# Tuning an antibody against ribosomal protein L30

The target was bacterial 50S ribosomal protein L30: MAKKKEAVKKIKITQIRSLIGRPEPQRRTIKALGLHRINHSVEHNATPQILGMVNKVRHLVKVEEL

The starting binder was an antibody Fv: VH: QVQLVQSGGGLVKPGGSLRLSCAASGFTFSDYRMSWIRQAPGKGLEWVSDISDDGDFIEYADFVKGRLTISRDNVKNSMYLHMNSLRVEDTAVYYCARGDGGDDVWGQGTLVTVSA VL: EIVMTQSPGTLSLSPGETATLSCRASQMLIVIFLAWYQQRRGQAPRLLIYGAFFRATDTPDRFRGSGSGTDFILTISRLEPEDFAVYYCQYLYVGTNTFGQGTKLEIK

The two are predicted to dock like this:
Amino acid sequence: MAKKKEAVKKIKITQIRSLIGRPEPQRRTIKALGLHRINHSVEHNATPQILGMVNKVRHLVKVEEL
Amino acid sequence: QVQLVQSGGGLVKPGGSLRLSCAASGFTFSDYRMSWIRQAPGKGLEWVSDISDDGDFIEYADFVKGRLTISRDNVKNSMYLHMNSLRVEDTAVYYCARGDGGDDVWGQGTLVTVSA
Amino acid sequence: EIVMTQSPGTLSLSPGETATLSCRASQMLIVIFLAWYQQRRGQAPRLLIYGAFFRATDTPDRFRGSGSGTDFILTISRLEPEDFAVYYCQYLYVGTNTFGQGTKLEIK
């Protein structure tokens, strides 16, 4: 079987909203992504794990393809 | 068993109102973003609205124009679609869905018929 | 506003063949928010592919997503009878959430 052709994109994730008043799962996910404050950005490979995290906090972040 | 059970549909005249319900079981409802998607008879899927796990972030499709309102009650493990000022073009099967990256769950669908 | 256009509208094939379904966006997409769904007659939709490329839970490995930018493809190899259904693409990013109009895959 041919290797699964994985178009693993690098993405830039920027925190655009405050964590104040957010439930623990959202706050924990933002910290796991490596985000510390509004306007902080991190780069990640868009793996299934990273996509799951982004999806959970989709309203708190901005995503850009690199 | 992970499940979404819907209720509250029916026949209503234009200008009328309905409330659709979506009851969750088998998972921690308050951890998940939820959606309403509709499908007019013989037509494709149309996204209606999303609500965040805590209810603090809500989005609507442009066609909603304040007529449909999503809400959730994390104590009762239920999501609602409050429908007002209904029009004939709102006739559709309405689905509730749990979004979770690679693992979705859908309700069975509720028919809303808006007819004079 | 993003418009998602699927082609063909209807695709007639036989079991064992390979289906190629197209989804074209009116603007560049952030590909990780592109998903594919299957809807069999009389059923609710189910997720097949998310992040344009990753199979959802229980999606057979004969289903493959590809594409980038504005052009996305769902390929279904070795069609089984249960694969004859309607397929939808969706872009589900904050501020832009929309489905394509669907491609019906029917038995020839």

The site centred on the helical stretch from target P48 to H59, flanked by a strand running through V63 and E65. The heavy chain (HC) faced the polar side, around Q26, K56 and R58. The light chain (LC) covered the greasier I11, P48, L51 and V54, along with the strand's edge.

Binder residues here carry HC or LC, and all others belong to the target. Numbering is sequential along each chain, without an antibody numbering scheme. Every structure and binding effect came from computation, with nothing measured. Each step altered the best design so far, the template.

## Step 1: HC D50Y

HC D50, in CDR-H2, formed a salt bridge with R58. Changing it to tyrosine likely disfavored complex formation, and the template stayed. The ring rested against R58, but that contact apparently could not make up for the lost charge pairing.

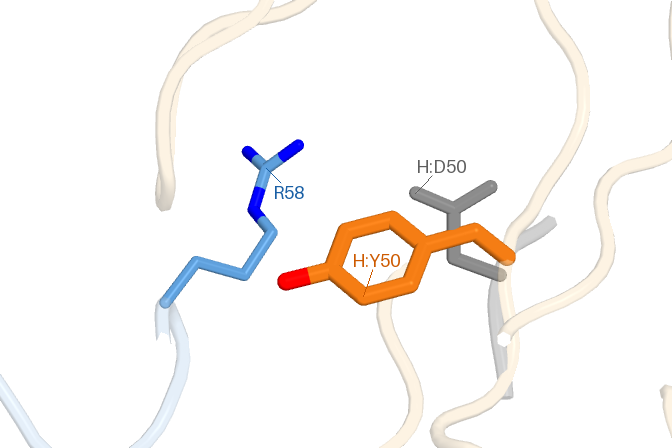
HC D50Y beside target R58, with the old side chain in gray, the new one in orange and target residues in blue. In every panel, a dashed line is a polar contact in that particular model; the text goes by what most predictions agree on, which may be fewer bonds.

## Step 2: HC G101T

HC G101, in CDR-H3, only grazed N55. With threonine there, the binder was predicted to bind more tightly, and it became the template. HC T101 packed against L51 and G52 and hydrogen-bonded to N55. A small side chain offering both a methyl and a hydroxyl probably suited this partly greasy, partly polar patch.

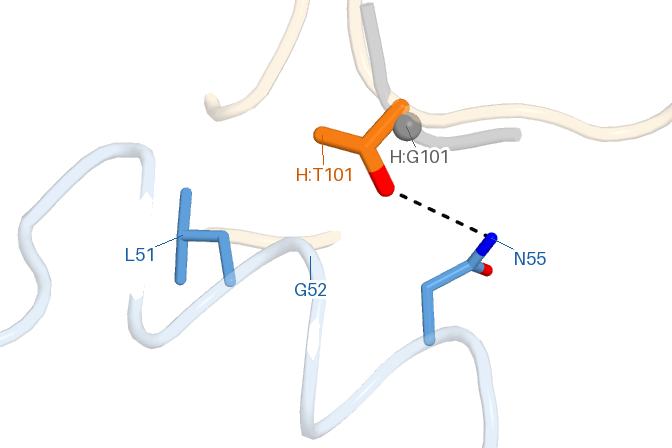
HC G101T with target L51, G52 and N55.

## Step 3: HC T101Y, LC F33M and LC G51M

This step replaced that threonine, along with LC F33, which lay against V54 and V63, and LC G51, which brushed L51. The variant was modelled to associate far less readily and was dropped. No reliable pose emerged, so crowding near the helix was only a guess at the cause.

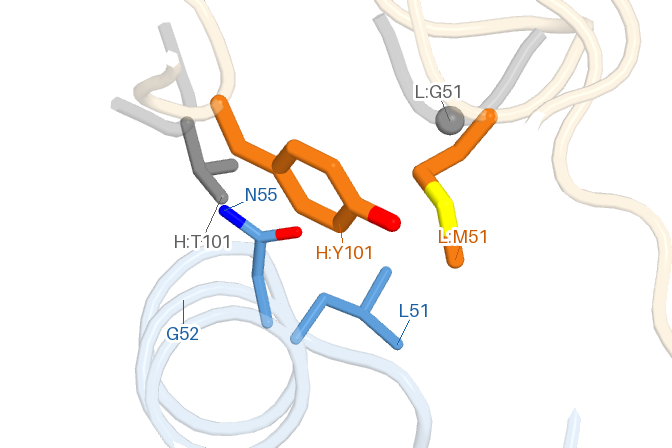
HC T101Y and LC G51M near target L51, G52 and N55.

## Step 4: LC I30T, LC F33P and LC Y50S

LC I30 touched V63 and E65, LC F33 covered V54 and V63, and the framework residue LC Y50 met L51. With these changes, predicted association deteriorated sharply, and the template stood. The pose was again too uncertain to read. All three changes removed hydrophobic surface, and proline may also have distorted CDR-L1.

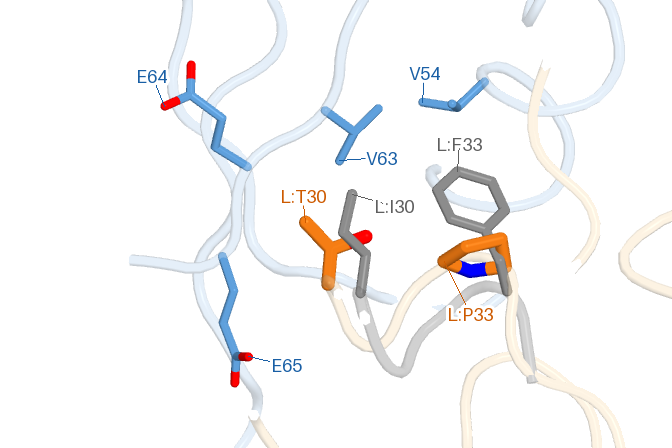
LC I30T and LC F33P near target V54, V63, E64 and E65.

## Step 5: LC V31E, LC F33T and LC F54L

LC V31 lay against E65 and bonded to it through its backbone. LC F33 covered V54 and V63, and LC F54 covered P48 and L51. Together, the changes likely disfavored complex formation strongly, and none was kept.

LC E31 gained a salt bridge to K9 but sat near the like-charged E65. LC T33 made no lasting contact, and LC L54 retained only P48. Either repulsion or lost packing could have been responsible.

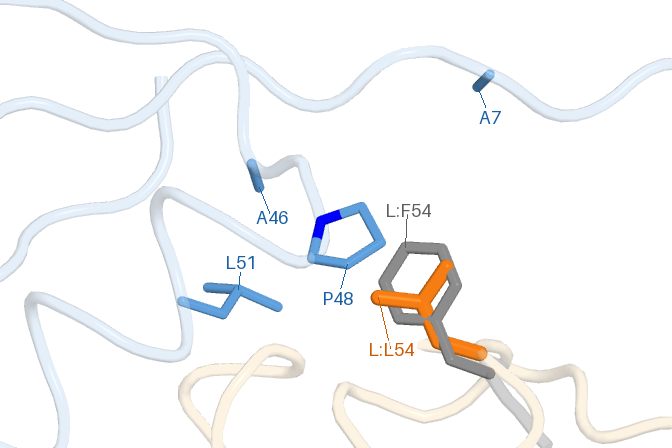
LC F54L with target A7, A46, P48 and L51.

## Step 6: HC D100T and LC F54G

HC D100 hardly reached N55, whereas LC F54, in CDR-L2, rested on P48 and L51. This variant was expected to bind much more loosely and was set aside. HC T100 remained peripheral, LC G54 had no stable contact, and HC T101 lost G52. Uncovering the hydrophobic patch seemed the likelier cause.

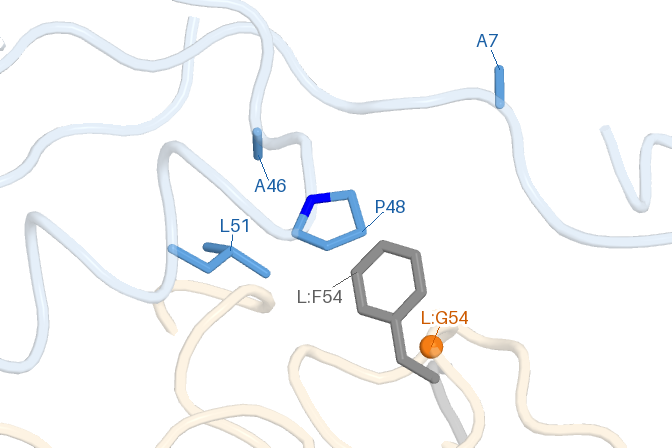
LC F54G with target A7, A46, P48 and L51.

## Step 7: HC F57D and LC I30M

HC F57 leaned on H59, and LC I30 on V63 and E65. The variant was computed to associate about as readily as the template, which stayed. HC D57 still touched H59, while LC M30 kept the old contacts and added E64. Both positions seemed tolerant, although opposing effects could have cancelled.

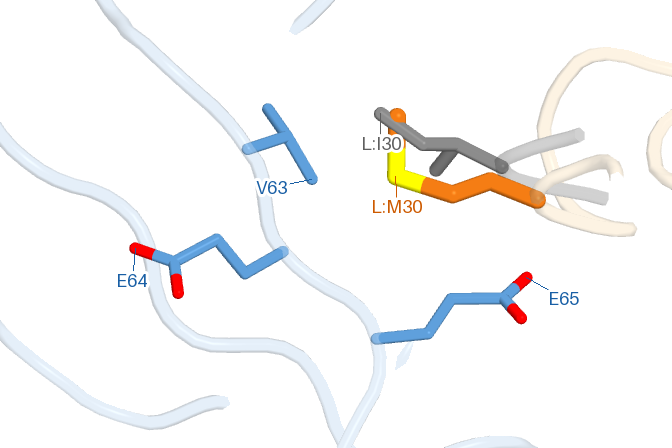
LC I30M along target V63, E64 and E65.

## Step 8: LC I30K, LC I32V and LC F53M

LC I30 lay on V63 and E65, LC I32 packed against I11 and L51, and LC F53 skimmed K9. With these changes, predicted association improved, and all three entered the template.

LC K30 hydrogen-bonded to the backbone of V63. LC V32 kept its packing, added K9 and bonded to E65 through its backbone, while LC M53 reached V8. A closer fit along the strand's edge plausibly helped, but no change could take the credit alone.

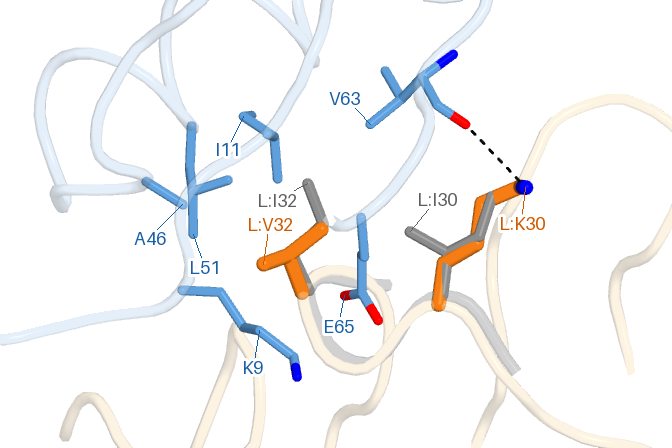
LC I32V and LC I30K among target K9, I11, A46, L51, V63 and E65.

## Step 9: HC D53E and LC F33W

HC D53 made a hydrogen bond to Q26 and a salt bridge to K56, and LC F33 still covered V54 and V63. The pair likely disfavored complex formation by a wide margin and was discarded.

HC E53 kept Q26 but lost the salt bridge, and HC D54 lost its own bond to Q26. LC W33 spread onto N55 and R58 as its neighbours shed contacts. The larger side chains may have pushed the interface out of register.

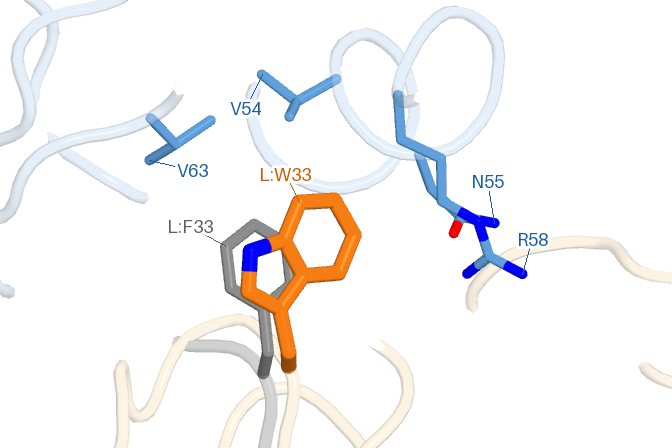
LC F33W against target V54, N55, R58 and V63.

## Step 10: LC Y93I

LC Y93, in CDR-L3, packed on V63 and hydrogen-bonded to its backbone. The isoleucine variant was predicted to bind much like the template, which was retained. LC I93 made no persistent contact, so the tyrosine's bond was apparently dispensable, or was offset by LC V94 settling against R58.

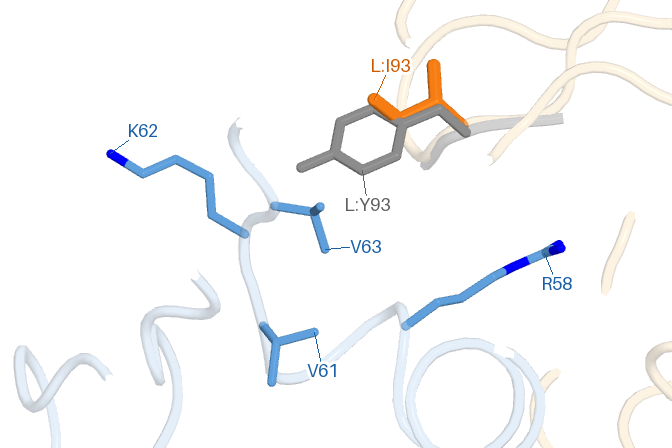
LC Y93I near target R58, V61, K62 and V63.

## Step 11: HC D100E and LC F54L

HC D100 sat at the fringe of N55, and LC F54 now spanned T47, P48 and L51. This variant was modelled to associate about as readily as the template and was not adopted. HC E100 stayed marginal, while LC L54 touched E6 and P48. Leucine seemed an adequate hydrophobic substitute here, which pointed toward the other changes in step 5.

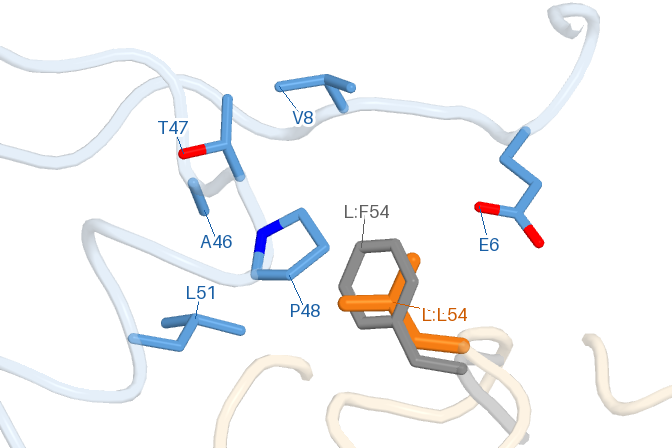
LC F54L with target E6, V8, A46, T47, P48 and L51.

## Step 12: HC D56E

HC D56 had only slight contact with R22. With glutamate, predicted association held, and the template was unchanged. The longer side chain had the same charge and engaged R22 no better, which probably explained the indifference.

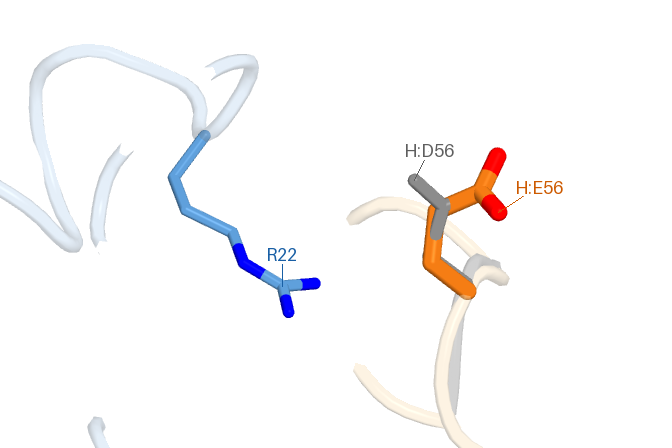
HC D56E near target R22.

## Step 13: LC V31S and LC F54Y

LC V31 packed against E65 and bonded to it through its backbone, while LC F54 lay across T47, P48 and L51. These changes likely favored complex formation, and both joined the template.

LC S31 kept the backbone bond and added a side-chain bond to E65. LC Y54 preserved the ring's packing and bonded to the backbone of A46. Each hydroxyl had found a partner, though their separate contributions remained unknown.

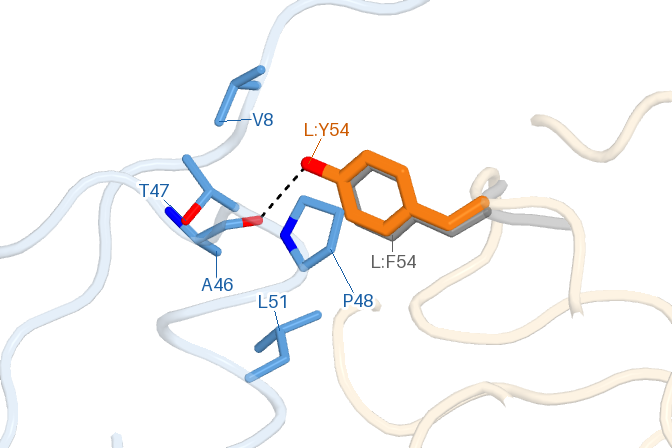
LC F54Y with target V8, A46, T47, P48 and L51.

## Step 14: LC S31Y

LC S31 held E65 through both backbone and side chain. With tyrosine, the binder was expected to bind more loosely, so serine stayed. LC Y31 packed on K9 and E65 but lost the side-chain bond, while LC V32 lost K9 and LC M53 lost V8. The ring probably placed its hydroxyl too far out and displaced its neighbours.

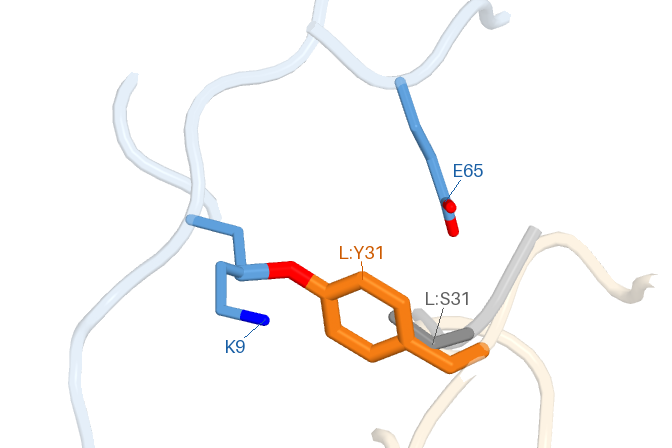
LC S31Y beside target K9 and E65.

## Step 15: HC R33W and LC L92A

HC R33, in CDR-H1, hydrogen-bonded to N55 but pressed against R58, another positive charge. LC L92 scarcely met R58. The variant was computed to associate more readily and became the template.

HC W33 packed against R58 and H59 and bonded to the backbone of K56, while LC A92 made no steady contact. Replacing repulsion with an aromatic face was an attractive explanation, although the tryptophan was never tried alone.

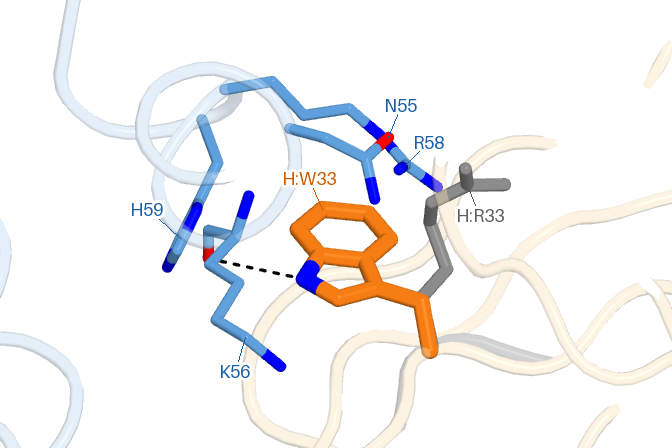
HC R33W with target N55, K56, R58 and H59.

## Step 16: HC D100T

HC D100 still only brushed N55. With threonine, predicted association stayed about level, and the template remained. HC T100 was just as peripheral, and HC T101 again lost G52. Although the template had since changed, this suggested that LC F54G had driven the loss in step 6.

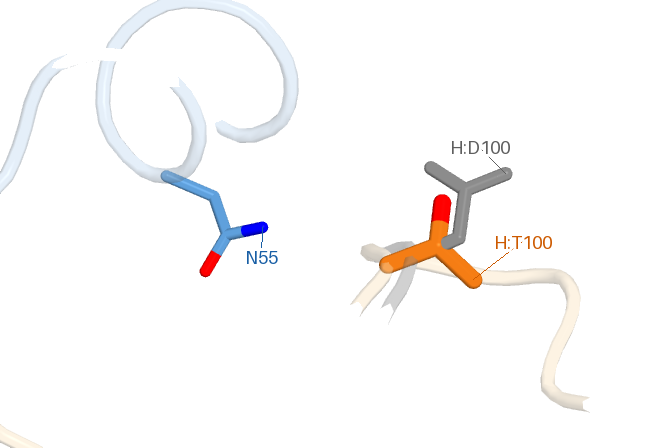
HC D100T near target N55.

## Step 17: LC K30F and LC Y54D

LC K30 bonded to the backbone of V63 and packed on V63 and E65. LC Y54 bonded to the backbone of A46 and covered T47, P48 and L51. The changes likely disfavored complex formation heavily, and neither was kept.

LC F30 touched only E64 and E65, and LC D54 barely reached L51. Both hydrogen bonds had gone, and a short, charged side chain was probably a poor cover for the hydrophobic patch.

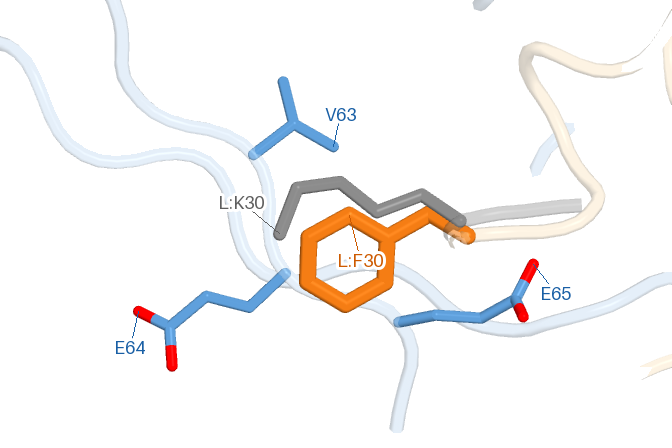
LC K30F along target V63, E64 and E65.

## The resulting design

The best design came from step 15. It carried HC R33W and G101T, with LC I30K, V31S, I32V, F53M, F54Y and L92A. It was predicted to bind far better than the start, with a confidently modelled interface.

Its sequence was: VH: QVQLVQSGGGLVKPGGSLRLSCAASGFTFSDYWMSWIRQAPGKGLEWVSDISDDGDFIEYADFVKGRLTISRDNVKNSMYLHMNSLRVEDTAVYYCARGDTGDDVWGQGTLVTVSA VL: EIVMTQSPGTLSLSPGETATLSCRASQMLKSVFLAWYQQRRGQAPRLLIYGAMYRATDTPDRFRGSGSGTDFILTISRLEPEDFAVYYCQYAYVGTNTFGQGTKLEIK

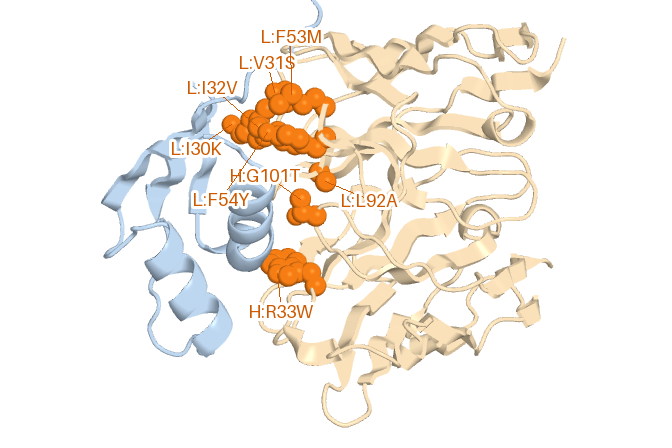
The whole final complex, with the target in pale blue, the binder in pale orange and side chains that differ from the start as orange spheres.

## What this target wanted

Around R58, the predictions favored an acid at HC 50 and, in combination with LC A92, tryptophan over arginine at HC 33. Against L51 and G52, they preferred threonine to glycine at HC 101. HC D53 and HC D54 held Q26 in the final model.

The hydrophobic face called for a sizeable side chain at LC 54, with tyrosine in the best design, and for phenylalanine at LC 33. Every variant that replaced LC F33 fared far worse, though always alongside other changes. Along V63 and E65, the predictions favored hydrogen bonding from LC K30, LC S31 and the backbone of LC V32.

The models argued against tyrosine at HC 50 or LC 31 and, less directly, glycine or aspartate at LC 54. HC 56, HC 100 and LC 93 tolerated the changes tried but offered no predicted gain.